# A nanobody against the DUF4189 protein of Lysobacter

The target, a DUF4189 domain-containing protein from Lysobacter, posed a problem of mixed chemistry. Its site combined strands carrying aromatic and aliphatic side chains with polar helix ends, charged groups and exposed backbone. A binder on such a surface has to cover the nonpolar parts while compensating the polar groups for the water they lose.

Target sequence: MRVVAWRWPLALALAGACVPAPARAEGVCPPGMLPYRTGNEQACAPAPPNYYPEPAPPREVWGSRWGAVALDGPRGAIGTAHGAASKRQARREAVEDCRAQGGRDCRLQIDYRNQCVAIAVSDSHVHVRPSELKEDAVEHALRECGERGEAHCRSYYAACSLPVRVR

Starting nanobody: QVQLAESGGGLVQPGGSLRLSCSASGGISDFLYQGWYRQAPGKQRELVASIFDVLGGLTNYADSVKGRFTISRDNVEKRVYLEMNNLKPEDTAVYYCNAKKSADSYWGQGTQVTVSS

Co-folded model of the target and the binder:
Amino acid sequence: MRVVAWRWPLALALAGACVPAPARAEGVCPPGMLPYRTGNEQACAPAPPNYYPEPAPPREVWGSRWGAVALDGPRGAIGTAHGAASKRQARREAVEDCRAQGGRDCRLQIDYRNQCVAIAVSDSHVHVRPSELKEDAVEHALRECGERGEAHCRSYYAACSLPVRVR
Amino acid sequence: QVQLAESGGGLVQPGGSLRLSCSASGGISDFLYQGWYRQAPGKQRELVASIFDVLGGLTNYADSVKGRFTISRDNVEKRVYLEMNNLKPEDTAVYYCNAKKSADSYWGQGTQVTVSS
Repeated sequence: MRVVAWRWPLALALAGACVPAPARAEGVCPPGMLPYRTGNEQACAPAPPNYYPEPAPPREVWGSRWGAVALDGPRGAIGTAHGAASKRQARREAVEDCRAQGGRDCRLQIDYRNQCVAIAVSDSHVHVRPSELKEDAVEHALRECGERGEAHCRSYYAACSLPVRVR
Repeated sequence: QVQLAESGGGLVQPGGSLRLSCSASGGISDFLYQGWYRQAPGKQRELVASIFDVLGGLTNYADSVKGRFTISRDNVEKRVYLEMNNLKPEDTAVYYCNAKKSADSYWGQGTQVTVSS
């Protein structure tokens, strides 16, 4: 899968380095110029005054993505889903994953939309924390574990369910 | 790149024993979850045994293998074992090793276990 336009990295890349799109991309002429053919090659020339351009391309449409976490605490089964197209799908997948790990009383702990989640574990507890950024979710989960004074806090899982361009 | 490899499968008579081994390559040492799954012809893949090295060291077994199979882990060698005793014809399947790291799940190629006289 090609890198999907993740808002943060694309925004930073555009702001920090103005690297043009590859030459074979459609619509390669700079603003104010129009494509024309010379021989078998395409080139750009200035637009005439009062030029009425082709209709603008459709604006981007983004679909929400969902994730979920389900847990059977006594059995230590932790089911997860991320990147699902609906809340229902995310919940179902997380419970199914929990059961596939041997869970028998899998209970939904969280569902989330268009953000990230992390799971920290200790010798005794599971900590599930969402956040806008994966790194923050991990930090929050580990901090919750550490503030409770639990033994052997470790990161177990981190994932994001971020919007996907659907058009 | 993590790769899992199973070994120890084979043909055995009913009542016999086998020990499956799963190793991980690629230098990843912090898997907290490993499982053994099996798939018989025409059936869906099912959990056989799992080990979760946190929450006090939890294991789970399918009801059909409890008391006969034992999962264990060697954290130094990064191997997971499935000791299978008192094998029955219904244990015949391809056995797969599974390990999870964060959102990623890794599977081996499978090893055939056949129990027949």

All structures here were predicted, and every shift in binding was computed from them by a model rather than measured. Residues are numbered sequentially along each chain, not by an antibody scheme. Each variant was built on and compared with the baseline, the best design up to that point.

## The Tyr156 strand and the Gln101 helix

Ser102→Gly, in the binder's CDR3, made the design less likely to bind, by the model. The serine had formed a backbone-to-backbone hydrogen bond with target Tyr156 and another bond to the backbone of target Ala158. Glycine only grazed target Tyr156 and Tyr157. Removing the hydroxyl and loosening the main chain probably cost the loop its register against the strand.

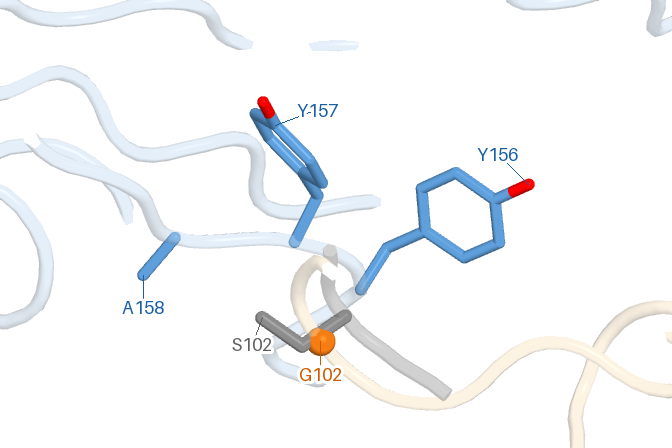
Ser102→Gly beside target Tyr156, Tyr157 and Ala158, with the old side chain in gray, the new in orange and target residues in blue. Throughout, dashed lines are the polar contacts of just the one model drawn; a bond that most other predictions lack is treated as absent in the text.

With Ser50→Gln in CDR2, the model found binding far less likely. The serine had hydrogen-bonded to the backbone of target Gln101, whereas the variant could not be placed reliably on the target. Glutamine can also donate hydrogen bonds, so its extra length was the more plausible difficulty.

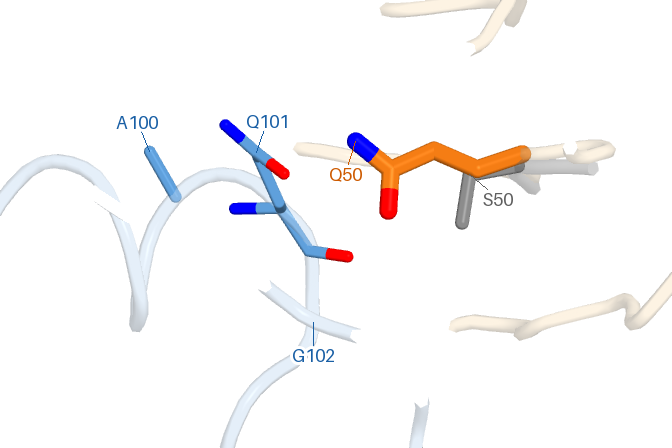
Ser50→Gln, laid onto the baseline pose near target Ala100, Gln101 and Gly102.

Ser50→Lys/Ser102→Gly was predicted to be far less likely to bind. Both serines had bonded to target backbone, and without them no dependable complex emerged. Since the glycine alone had done less harm, the lysine probably added to the loss, again suggesting little room at binder position 50.

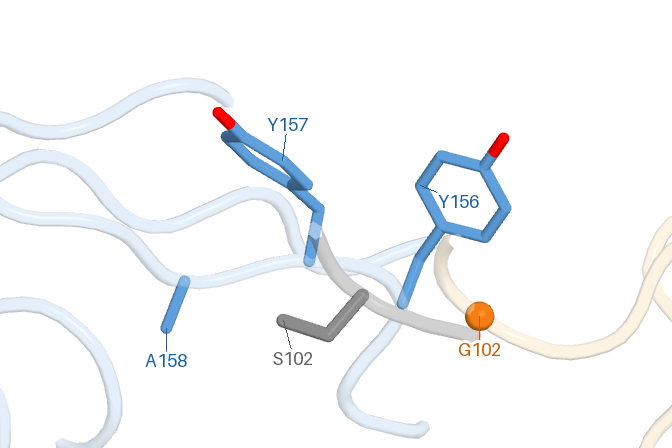
The Ser102→Gly change beside target Tyr156, Tyr157 and Ala158.

The CDR3 change Lys100→Gln left the nanobody much less likely to bind in the model. Lysine had made a salt bridge with target Asp97 and lain against target Gln101. The variant had no well-defined binding mode, perhaps because the shorter, neutral glutamine could not replace that charge pair.

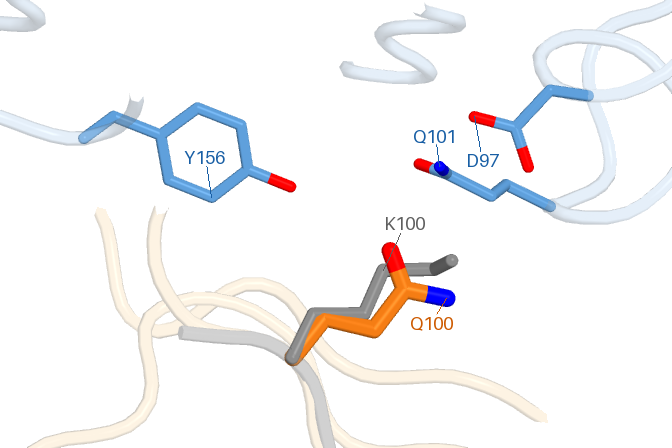
Lys100→Gln, superimposed on the baseline pose with target Asp97, Gln101 and Tyr156.

Leu32→Phe/Tyr33→Phe, both in CDR1, made predicted binding far less likely. The leucine had rested on target Tyr156 and the tyrosine on target Gln101, but the variant's placement was too uncertain to read new contacts. Either the added bulk at 32 or the missing hydroxyl at 33 could have been responsible.

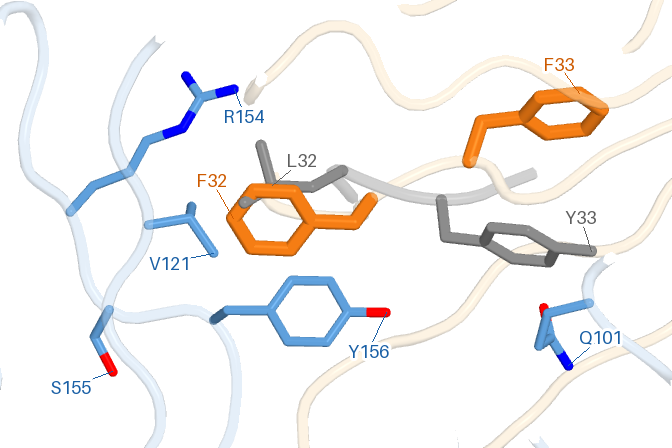
Leu32→Phe/Tyr33→Phe with target Gln101, Val121, Arg154 and Tyr156.

Tyr33→Asn/Ala103→Val, spanning CDR1 and CDR3, was more likely to bind, by the model, and became the baseline. Residue 33 shifted its packing from target Gln101 to Tyr156. Where alanine had touched only target Tyr157, valine also reached His82 and Ala159, as though its two methyl groups filled a shallow recess.

Binder Asn60 also gained packing against target Arg75 and a bond to the backbone of target Gly102. In exchange, binder Tyr37 and Ser50 lost their bonds to target backbone, and binder Leu55 left target Val126. The broader valine contact is an attractive explanation, but neither change was tested alone.

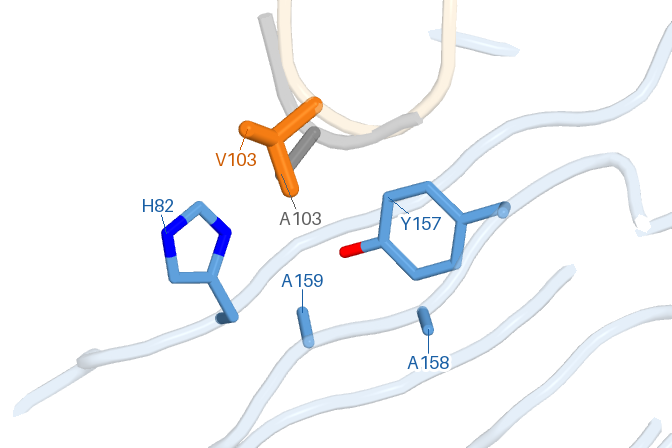
Ala103→Val among target His82, Tyr157, Ala158 and Ala159.

## The Ser122 loop

After Leu55→Phe in CDR2, the model rated the design far less likely to bind. In the baseline, leucine lay against target Val121 and paired its backbone with that of target Ser122. Phenylalanine instead paired with target Asp123 and leaned on Ser124 and His125. Binder Asn33 and Asp53 gained hydrogen bonds, while binder Asn60 lost its packing on target Arg75. The ring may have pushed the loop into a poorer register, although the contacts alone did not explain so large a drop.

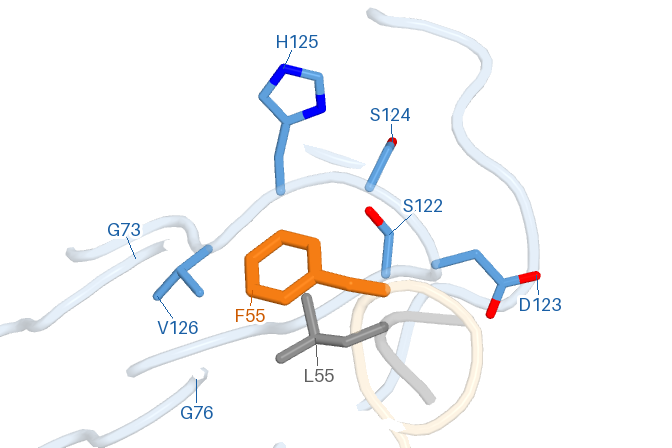
Leu55→Phe along target Ser122 to Val126, with Gly73 and Gly76 nearby.

## Along the strand from Arg154 to Ala159

The Leu32→Thr/Ser102→Thr variant came out far less likely to bind in the prediction. Binder Leu32 had covered target Arg154 and Tyr156, and Ser102 had held its bonds to the same strand. No trustworthy arrangement was found with the threonines. Threonine offers less nonpolar reach than leucine and crowds the backbone more than serine, so either change could have hurt.

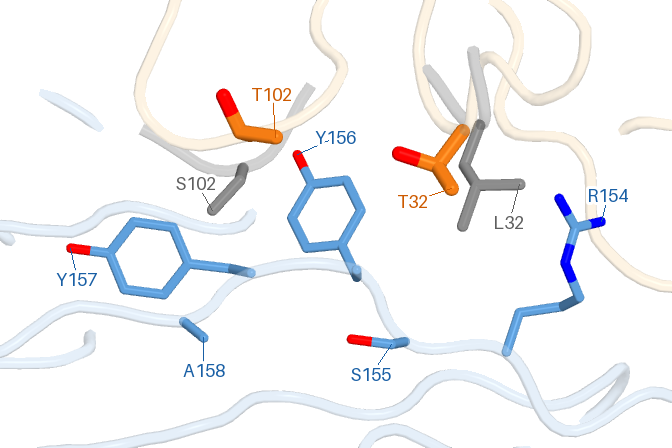
Leu32→Thr/Ser102→Thr, laid onto the baseline pose along target Arg154 to Ala158.

Asp30→Trp in CDR1 made binding much less likely, according to the model. Aspartate had formed a salt bridge with target Arg154, and the tryptophan variant did not settle convincingly on the site. Loss of the charge, the bulk of the indole, or both may have been the cause.

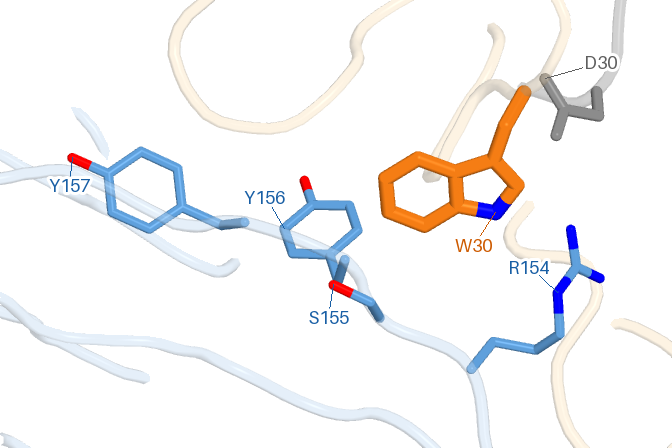
Asp30→Trp, superimposed on the baseline pose beside target Arg154 to Tyr157.

For Ser102→Asp, the model's verdict was a design far less likely to bind. Aspartate kept a hydrogen bond to the backbone of target Ala158 but lost the main-chain pairing with Tyr156. Farther away, binder Asp53 lost its salt bridge to target Arg154, binder Asn60 stopped packing against target Arg75, and binder Lys66 approached the similarly charged target Arg104. A new bond from binder Asn33 to target Gln101 did not compensate. Glycine and aspartate had now both broken the Tyr156 pairing, suggesting that it relied on serine's small, neutral hydroxyl side chain.

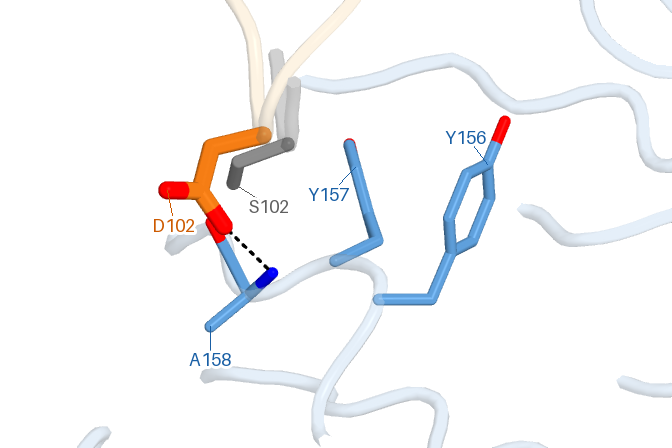
Ser102→Asp next to target Tyr156, Tyr157 and Ala158.

Val103→Phe, at the neighbouring CDR3 position, was computed to be far less likely to bind. Valine had fitted against target His82, Tyr157 and Ala159, while phenylalanine yielded no credible complex. A recess that accepted alanine and valine was probably too small for the ring.

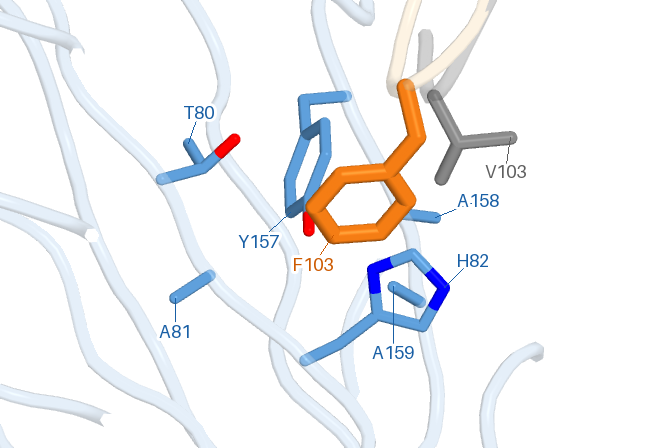
Val103→Phe, laid onto the baseline pose near target His82, Tyr157 and Ala159.

## CDR2 and the surface around Arg75

Leu58→Ile in CDR2 gave a variant that the model judged more likely to bind, and it was carried forward. Both isomers lay against target Arg75, so the visible differences were elsewhere. Binder Asn33 gained a hydrogen bond to target Gln101, and binder Ser50 recovered its bond to that residue's backbone. Binder Phe52 moved from target Ile78 and Tyr156 to Ala77, and binder Asn60 released target Gly102. Branching closer to the main chain may have reseated CDR2, though the local contact gave no clear reason.

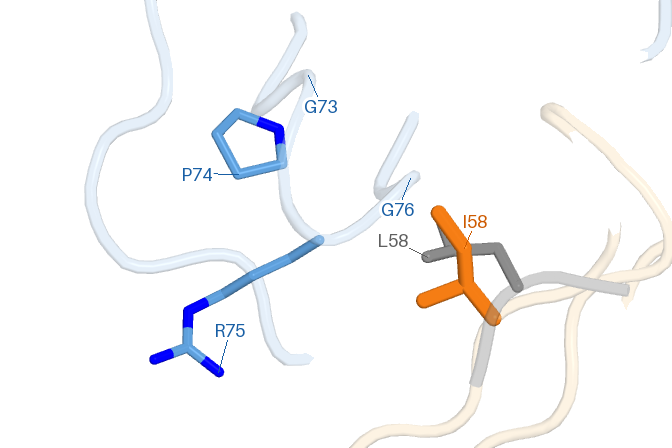
Leu58→Ile against target Gly73, Pro74, Arg75 and Gly76.

With Asp53→Gly/Ile58→Val, both in CDR2, modelled binding became far less likely. Aspartate had held target Arg154 through a salt bridge and a hydrogen bond from its own backbone, and isoleucine had covered target Arg75. The variant's position on the target was unresolved. Losing the charge and freeing the loop seems the larger disturbance, but the shorter valine could also have contributed.

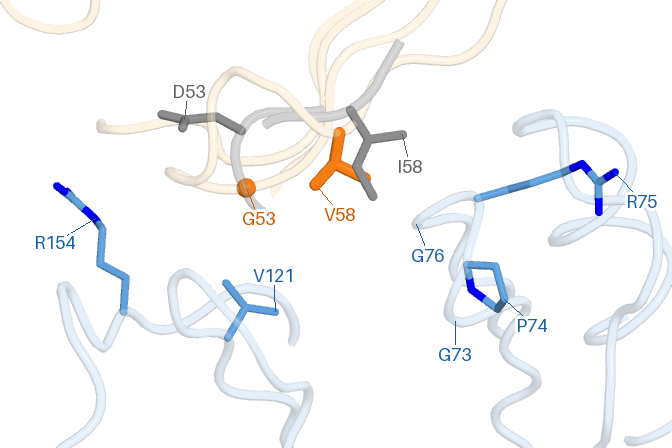
Asp53→Gly/Ile58→Val with target Arg75, Val121 and Arg154.

Asn33→Ser/Ile58→Asp was much less likely to bind, by the model. Asparagine had hydrogen-bonded to target Gln101 and Tyr156 and packed against the latter, while isoleucine had rested on target Arg75. No reliable complex was predicted for the pair. Serine may have been too short to span both partners, and aspartate, despite the nearby arginine, may have been a poor substitute for nonpolar packing. The two effects could not be separated.

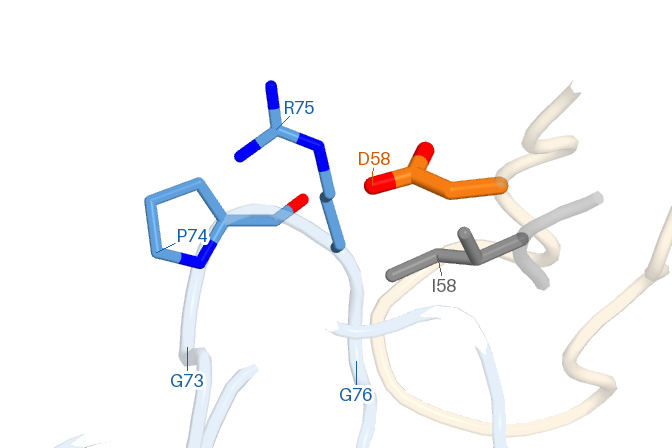
The Ile58→Asp change beside target Gly73, Pro74, Arg75 and Gly76.

Val54→Phe in CDR2 made the nanobody more likely to bind in the model, and the change was kept. Valine had touched target Val121 and Tyr156. Phenylalanine retained both and extended to target Gly76 and Ile78, while binder Phe52 lost contact with target Gln101. The ring apparently found a nonpolar patch broad enough to take it, helped by the absence of a side chain on the target glycine.

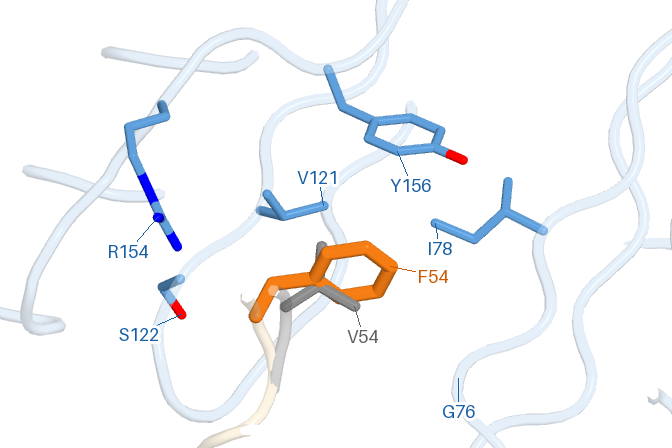
Val54→Phe among target Gly76, Ile78, Val121 and Tyr156.

## The interface as a whole

The best design carried Tyr33→Asn/Val54→Phe/Leu58→Ile/Ala103→Val. By the model, it was far more likely to bind than the starting nanobody, and its interface was predicted with confidence.

Final sequence: QVQLAESGGGLVQPGGSLRLSCSASGGISDFLNQGWYRQAPGKQRELVASIFDFLGGITNYADSVKGRFTISRDNVEKRVYLEMNNLKPEDTAVYYCNAKKSVDSYWGQGTQVTVSS

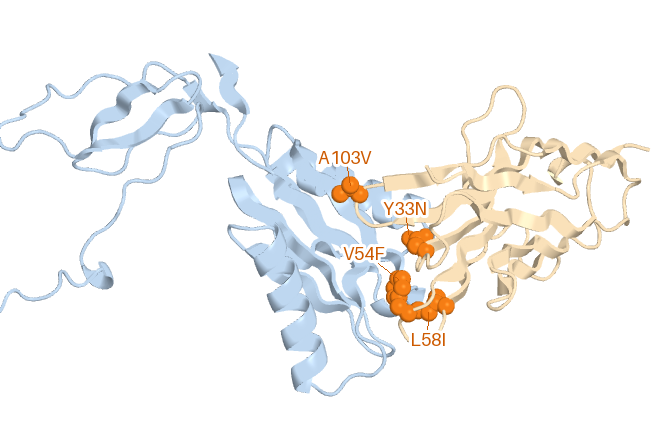
The whole final complex, with the target in pale blue, the binder in pale orange and side chains that differ from the start as orange spheres.

The predictions favored a binder that hydrogen-bonded to this target's backbone. Binder Ser102 engaged the strand at target Tyr156 and Ala158, binder Leu55 and Gly56 paired with target Ser122 and Asp123, and binder Ser50 and Asn60 reached target Gln101 and Arg75. Around those bonds they favored nonpolar side chains sized to each patch: an aromatic ring at binder position 54, isoleucine at 58, valine at 103 and leucines at 32 and 55. Binder Asn33, which arrived together with Val103, supplied an amide between target Gln101 and Tyr156.

Among the charges, binder Asp53 and Asp63 paired with target Arg154 and Arg104. The predictions also favored keeping binder Asp30 and Lys100, although their earlier salt bridges were absent from the final interface. The changes to avoid, by the model, were long side chains at 50, glycine or aspartate at 102, and phenylalanine at 55 or 103. Of the positions where an aromatic ring was introduced, only 54 was predicted to benefit.